The target is a winged helix-turn-helix transcriptional regulator from Bacteroidota, or possibly one domain of it.

Target sequence: MSNVKFVEPVNDPVKAKNDPVNDQVNDSVKSKILQHLKQNPKANYRELADKTGFSTATIKRHIQELKKMRIIERIGSDKTGYWKIVD

Starting nanobody, numbered sequentially rather than by an antibody scheme: QVQLVESGGGLVQAGGSLRLSCAVSGRLGAFRAIGWFRQAPGKEREFVAGIRPLLEEEYVADSAKGRFTISRDNAKNSVYLQMDSLKPEDTALYYCAASNRETRPRIYYAEDYNYWGQGTQVTVSS

The predicted pose of the binder on its target:
Amino acid sequence: MSNVKFVEPVNDPVKAKNDPVNDQVNDSVKSKILQHLKQNPKANYRELADKTGFSTATIKRHIQELKKMRIIERIGSDKTGYWKIVD
Amino acid sequence: QVQLVESGGGLVQAGGSLRLSCAVSGRLGAFRAIGWFRQAPGKEREFVAGIRPLLEEEYVADSAKGRFTISRDNAKNSVYLQMDSLKPEDTALYYCAASNRETRPRIYYAEDYNYWGQGTQVTVSS
């Protein structure tokens, strides 16, 4: 079942959680976020949304997933810190 | 259960080319690392090339740089190893491997990969 609020933005992922096509799209969203964080580790959710064309809710969800996957970690505070890509 | 199926091995003359394929039974982005390893008779398994799918990063062993190229097709859940300028020293059983470990897998280390294919034989004649 979908975990996302109903939204009809042009660039947001499809809402179905167990759809294999949605999983590929969600991976693409994560890759796009990671590309931007490599260039601007201090980007906040609004900046990431502006650059990627996704909603801030979508950005927040994928950032939290990337943290749980231990692909990124937050260094410092939410306000003055940055995102480290763990390699 | 995750399955990896290699194909594309065979016999080729030195200087020739082969393209190996690894079909993965799941999406590539579910894995933190996917790689190619090889093992010649009497030798230890060694890293050849690998990727970090979500980071979109590719790695190639020094012995293969300039000759081998790794690529992928996310829609087909497949990873490819293009092998050019083959040498007799490249003769080995080539394995596809993947890792979805919670601890970040080190790309070059076979022990960090928890899924393995059956291997495809590459034989380069002189």

All structures and binding effects described here are inferred by computation, not observed in experiments.

The first trial applies G29S/R52L/P53D/Y59D to the starting design, the initial incumbent. The binder's Arg52, in CDR2, forms a salt bridge with target Asp87, while its Gly29, Pro53 and Tyr59 only graze target Asp27, Ser31 and Asp87, respectively. The variant is predicted to underperform the incumbent by a wide margin. No reliable complex emerges. Removing a positive charge near Asp87 while adding a negative one plausibly turns attraction into repulsion.

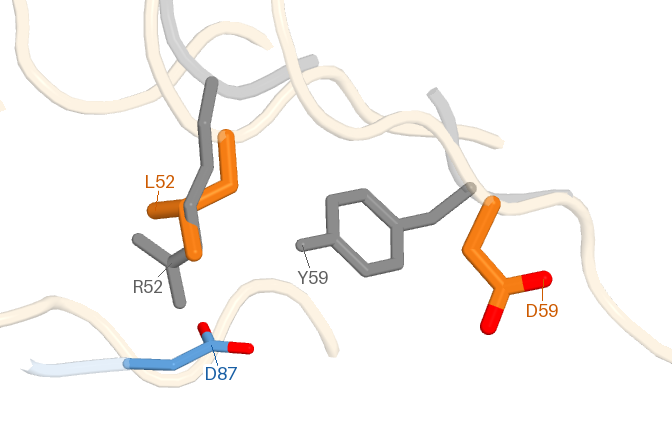
Y59D and R52L near target Asp87, overlaid on the earlier pose, with old side chains gray, new ones orange and target residues blue. Each close-up shows one of several predicted models, with close polar atoms joined by dashes; the text follows the consensus of the predictions, so the two can differ.

Trial 2 is L55A/E56D, both in CDR2. Leu55 packs against target Leu34 and Ile85, with a backbone hydrogen bond to Lys38; Glu56 rests on target Ser31 and hydrogen-bonds to Gln35. Engineered into the incumbent, the pair greatly loosens predicted binding. The model finds no convincing placement. Both side chains are shortened, so alanine may leave a hydrophobic patch uncovered and aspartate may fall short of Gln35.

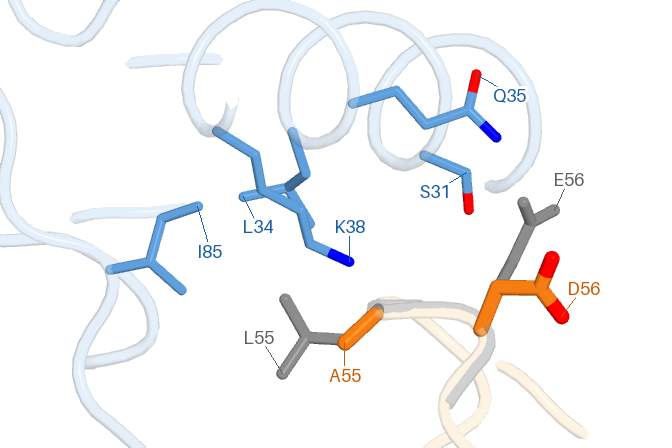
L55A and E56D overlaid on the earlier pose, with target Ser31, Leu34, Gln35, Lys38 and Ile85.

Trial 3 combines R27H/A30K/L54F. In CDR1, Arg27 packs on target Asp23 and pairs with Asp27, while Ala30 has no steady partner. Binder Leu54 lies against target Asp27 and Lys30, its backbone hydrogen-bonded to Ser31. Computed binding falls far below the incumbent's, and the binder's position is uncertain. Histidine is mostly uncharged, and a rigid phenyl ring may fit poorly against the target helix.

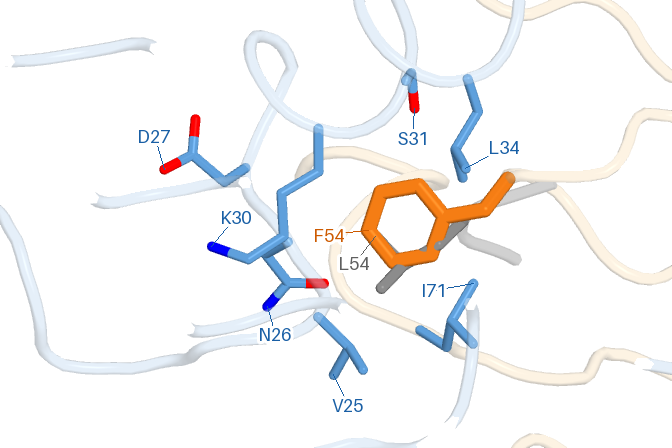
L54F among target Asp27, Lys30, Ser31, Leu34 and Ile71.

Trial 4 makes R27L/G29L/L55T/R104G. It alters the Arg27 salt bridge, the grazing Gly29, the Leu55 packing and CDR3's Arg104, which lies on target Val86 and Asp87 and hydrogen-bonds to the latter's backbone. The set is predicted to be detrimental to binding relative to the incumbent. The binder adopts a different pose, in which Leu27 still packs on target Asp23 but the other new residues make no steady contact. Losing charge pairing and hydrophobic cover together probably unseats it.

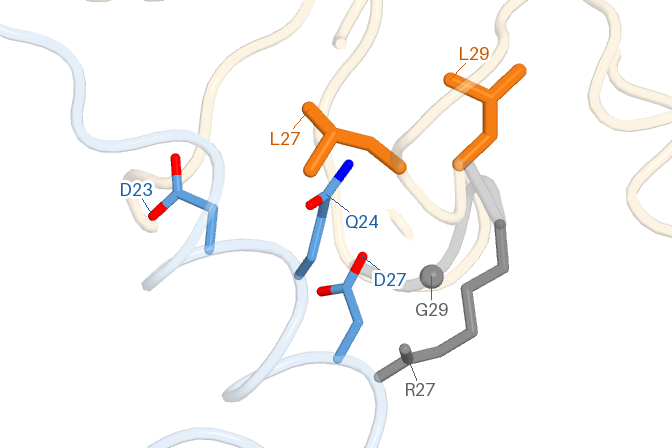
R27L and G29L near target Asp23, Gln24 and Asp27, with the old binder overlaid on the new pose.

Trial 5 introduces A30M/L54Y/Y59D/E102N. Leu54 is the only close contact replaced: Ala30 is unengaged, Tyr59 skims target Asp87, and Glu102, in CDR3, skims target Arg70. The prediction is of a far worse binder than the incumbent, with no dependable pose. An aromatic ring at 54 and an acid at 59 both recur from earlier losses, and either could be responsible.

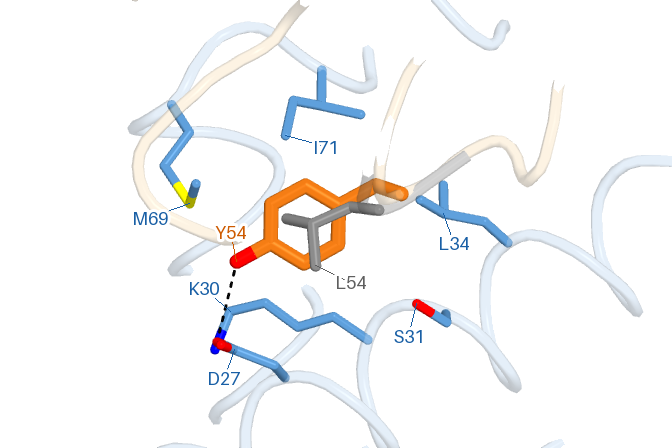
L54Y beside target Asp27, Lys30, Ser31, Leu34, Met69 and Ile71.

Trial 6, A30E/L54F/Y59W, again changes the free Ala30, the helix-packing Leu54 and the peripheral Tyr59. Carrying these substitutions, the binder is predicted to be much weaker than the incumbent. Its placement is unresolved. Phe54 has now fared badly alongside both a basic and an acidic residue at 30, which casts suspicion on the ring without isolating it.

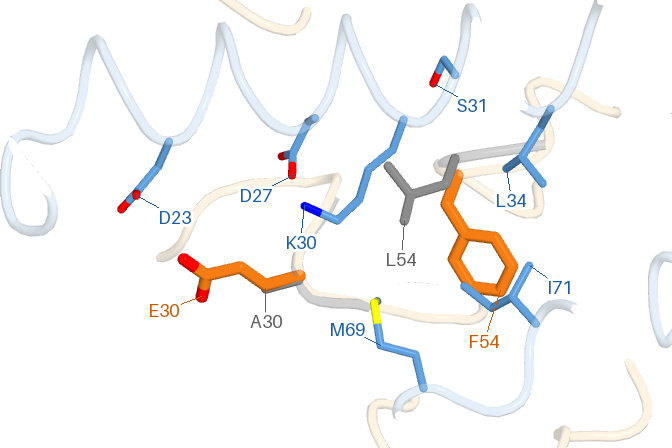
L54F and A30E overlaid on the earlier pose, near target Asp23, Asp27, Lys30 and Leu34.

Trial 7, G29R/A30I/P53F, enlarges binder residues with little direct role: Gly29 brushes target Asp27, Pro53 brushes Ser31, and Ala30 touches nothing consistently. The variant's modelled binding badly underperforms the incumbent's, and no credible complex forms. Lost contacts hardly explain this. Glycine and proline may instead set the loop shapes, or the larger side chains may lack room.

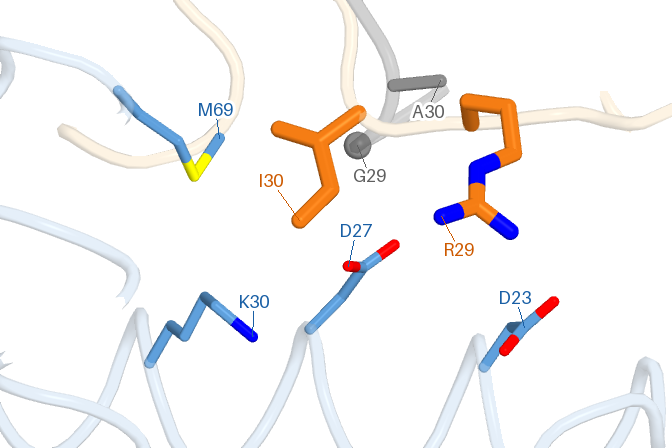
G29R and A30I overlaid on the earlier pose, with target Asp23, Asp27, Lys30 and Met69.

Trial 8 pairs R32L/L54V. Arg32, in CDR1, hydrogen-bonds to the backbone of target Arg70, and Leu54 packs on target Asp27 and Lys30. Introduced into the incumbent, the pair sharply loosens computed binding, leaving no trustworthy pose. A leucine side chain cannot donate a hydrogen bond, and valine, shorter and branched nearer the backbone, may not reproduce the fit of Leu54.

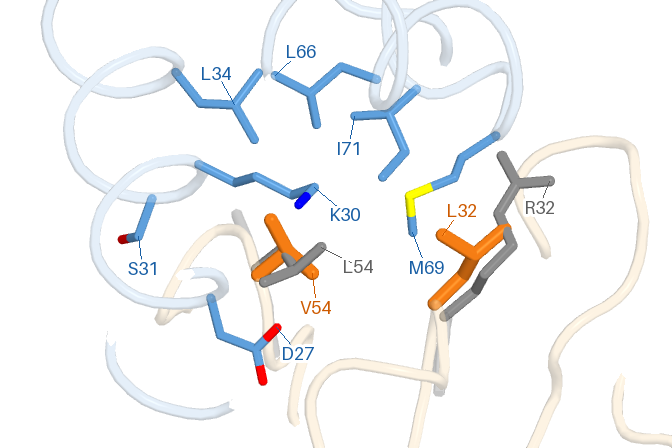
L54V and R32L with target Lys30, Leu34, Leu66, Met69 and Ile71.

Trial 9 is R27Y/P53N, replacing the arginine paired with target Asp27 and the proline at the edge of target Ser31. Predicted binding is far down against the incumbent, and the complex is ill defined. Tyrosine offers no charge to the acidic helix, while asparagine may relax a CDR2 turn that proline holds in shape.

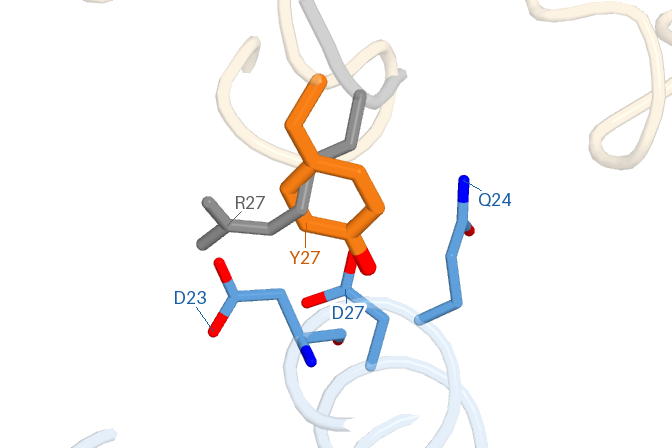
R27Y overlaid on the earlier pose, facing target Asp23, Gln24 and Asp27.

Trial 10 brings R27N/G29I/R52N/E57D. Gly29 makes only glancing contact, but Arg27, Arg52 and Glu57 form salt bridges with target Asp27, Asp87 and Lys38, respectively; Glu57 also sits near the like charge of Asp87. The combination is expected to be highly detrimental to binding, and it yields no reliable pose. Neutral asparagines cannot preserve ion pairs, and aspartate may lack the reach for Lys38.

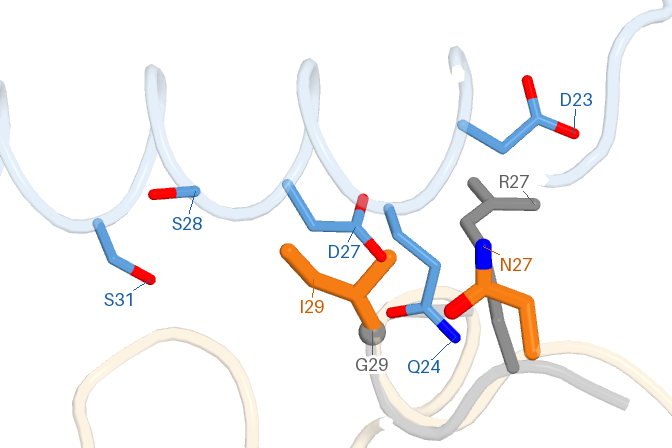
R27N and G29I overlaid on the earlier pose, near target Asp23, Gln24, Asp27 and Ser31.

Trial 11 tests A33M/E102N/R104P. Ala33, in CDR1, has no steady contact, Glu102 grazes target Arg70, and Arg104 engages target Val86 and Asp87. The prediction is of a better binder, which becomes the incumbent. Asn102 packs on target Met69 and Pro104 on Val86, while Met33 stays unengaged. Binder Arg32 gains packing on target Ile71, and binder Pro105 on Asp87. A reshaped CDR3 may seat the binder more closely, though no substitution can be credited alone.

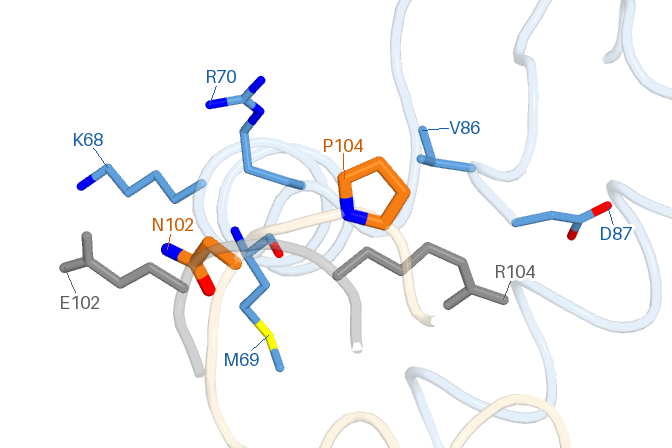
R104P and E102N beside target Met69, Arg70, Val86 and Asp87.

Trial 12 applies R27A/R32L/L54I/L55G to the new incumbent. Arg27 still pairs with target Asp27, and Arg32 hydrogen-bonds to the backbone of target Met69 and Arg70. Leu54 packs on target Asp27 and Lys30, and Leu55 on Leu34, Lys38 and Ile85. So altered, the binder is predicted to be far weaker, with no settled orientation. Polar anchors and hydrophobic bulk vanish together, so even the conservative isoleucine cannot be judged separately.

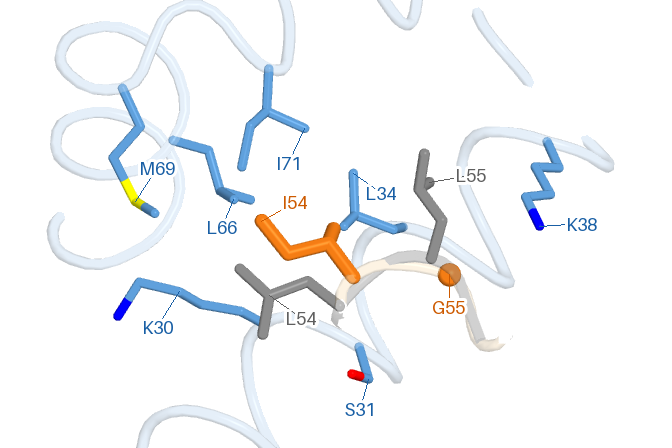
L54I and L55G overlaid on the earlier pose, with target Lys30, Leu34, Lys38 and Ile71.

Trial 13, R27H/R32W, replaces the CDR1 arginines that hold target Asp27 and the Met69–Ile71 stretch. The variant underperforms the incumbent in predicted binding. His27 packs on target Asp23 and Asp27 and hydrogen-bonds to Asp27, as does the backbone of binder Gly29. Trp32 lies on target Val86 and Asp87 instead of the arginine's site. These contacts apparently do not repay the lost salt bridge and the lost hold on the target backbone.

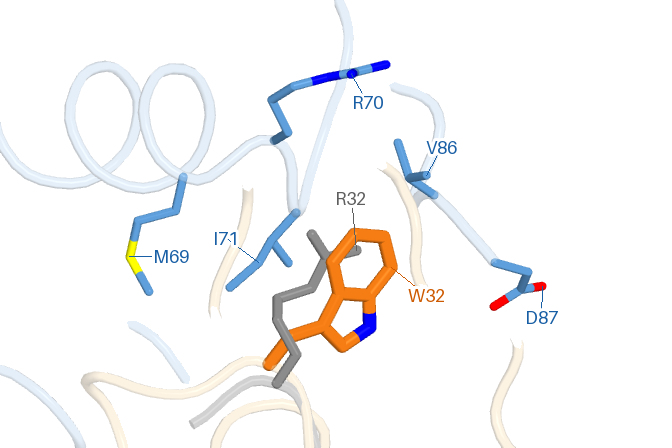
R32W with target Met69, Arg70, Ile71, Val86 and Asp87.

Trial 14 makes L54I/L55Y/P104Y/P105Y. The leucines cover the target surface around Lys30, Leu34 and Ile85, while the prolines rest on target Val86 and Asp87. Built into the incumbent, the set severely loosens modelled binding, and no clear pose remains. The tyrosines may crowd the interface, and removing the prolines may leave CDR3 less ordered.

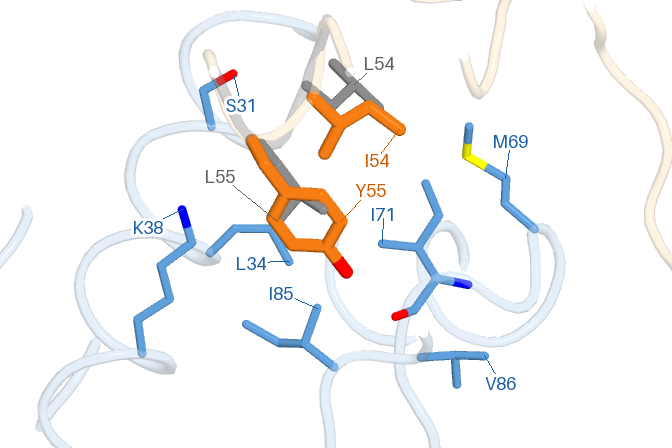
L55Y and L54I overlaid on the earlier pose, near target Ser31, Leu34, Lys38 and Ile85.

Trial 15 combines R27Y/R32L/R52Y/P53Y. Besides both CDR1 arginine contacts and the lightly touching Pro53, it alters Arg52, which pairs with target Asp87 and hydrogen-bonds to the backbone of Val86. Computed binding drops far below the incumbent's, without a credible arrangement. Stripping so much positive charge from a face that meets target aspartates is a likely cause.

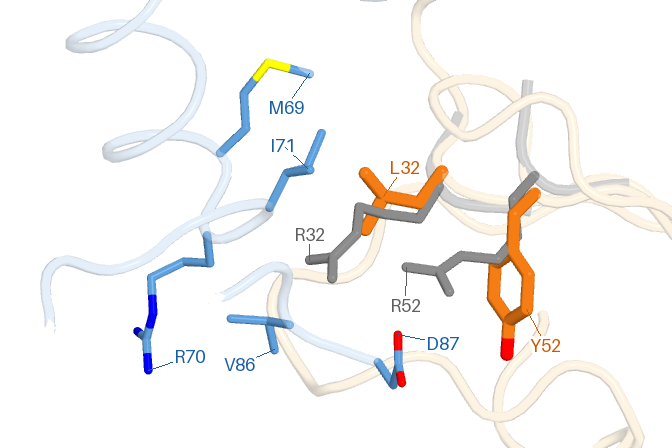
R32L and R52Y overlaid on the earlier pose, with target Met69, Arg70, Val86 and Asp87.

Trial 16 is M33A/T103R/P105V/A110P. Pro105 packs on target Asp87, whereas Met33 and CDR3's Thr103 and Ala110 have no steady partners. The set is predicted to benefit binding, and it becomes the incumbent. Val105 makes a backbone hydrogen bond to Asp87, plausibly through the amide hydrogen that proline lacks. Arg103 only brushes target Arg70, and Ala33 and Pro110 remain unengaged, so any contribution from them is probably indirect. Met33 is evidently dispensable.

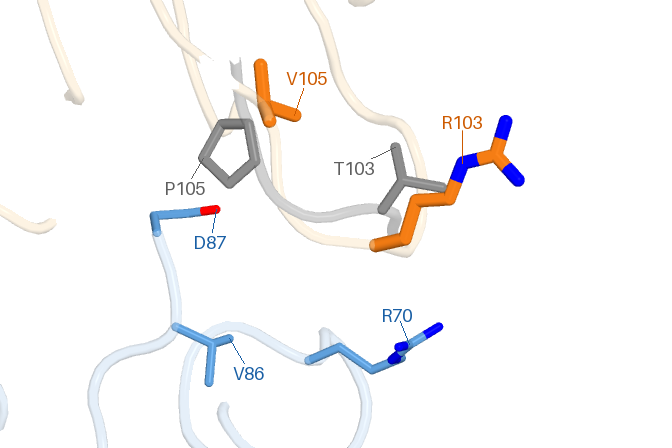
P105V and T103R near target Arg70, Val86 and Asp87.

Trial 17 applies E56Q/P104R to that design. Glu56 packs on target Ser31 and hydrogen-bonds to Gln35, and Pro104 packs on target Val86. The prediction is of a better binder, and the variant takes over as incumbent. Gln56 keeps Ser31 but loses the hydrogen bond, while the restored Arg104 forms a salt bridge with Asp87. Binder Arg32 adds packing on target Arg70 and a hydrogen bond to the Asp87 backbone, and Leu54 reaches target Met69. Both substitutions make the binder more positive, which may suit the acidic surface, but their shares cannot be separated.

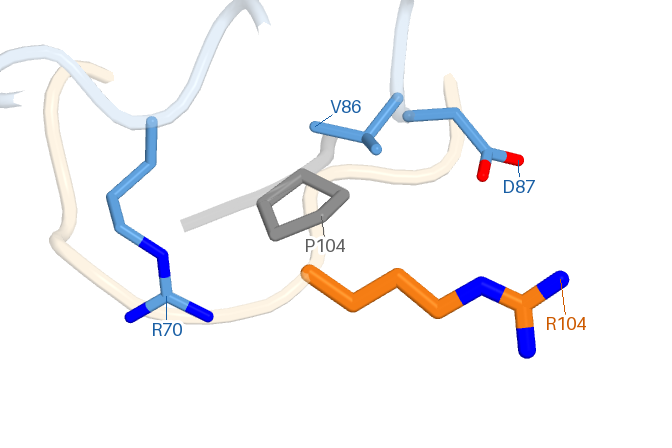
P104R with target Arg70, Val86 and Asp87.

This last variant is the best overall, with a confidently modelled interface and predicted binding far better than the start. Positions 33 and 104 have reverted, leaving E56Q/E102N/T103R/P105V/A110P.

Final design: QVQLVESGGGLVQAGGSLRLSCAVSGRLGAFRAIGWFRQAPGKEREFVAGIRPLLQEEYVADSAKGRFTISRDNAKNSVYLQMDSLKPEDTALYYCAASNRNRRVRIYYPEDYNYWGQGTQVTVSS

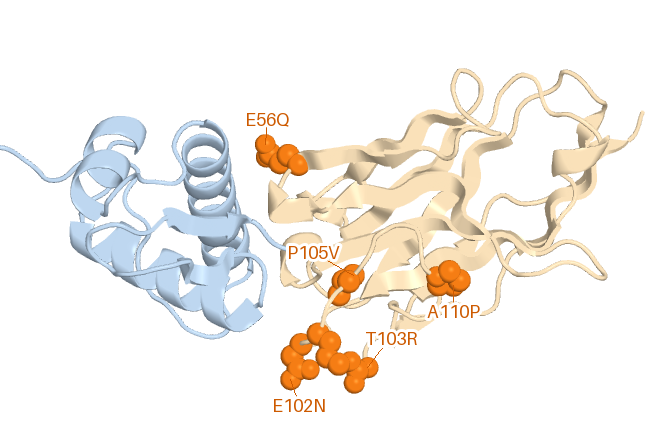
The final complex, with the target pale blue, the binder pale orange and side chains that differ from the start as orange spheres.

For this target, the predictions favor arginines placed against its acidic residues and exposed backbone. Binder Arg27 pairs with target Asp27, Arg32 holds the backbone of Arg70 and Asp87, and Arg52 and Arg104 converge on Asp87. Alongside them, binder Leu54 and Leu55 cover target Lys30, Leu34, Met69 and Ile85, while their backbones bond to Ser31 and Lys38. Binder Glu57 supplies the negative charge for target Lys38, and framework Asn74 steadies the edge at target Gln24.

The predicted gains all involve CDR3, where neutral Asn102 meets the target's Arg70 and position 104 accommodates proline as well as arginine; in CDR2, position 56 accepts glutamine. The predictions disfavor removing the arginines at binder positions 27, 32 and 52, reshaping either leucine, adding an acid near target Asp87, and replacing Gly29 or Pro53. Because every trial changes several residues, these preferences are firmer as a pattern than at any single position.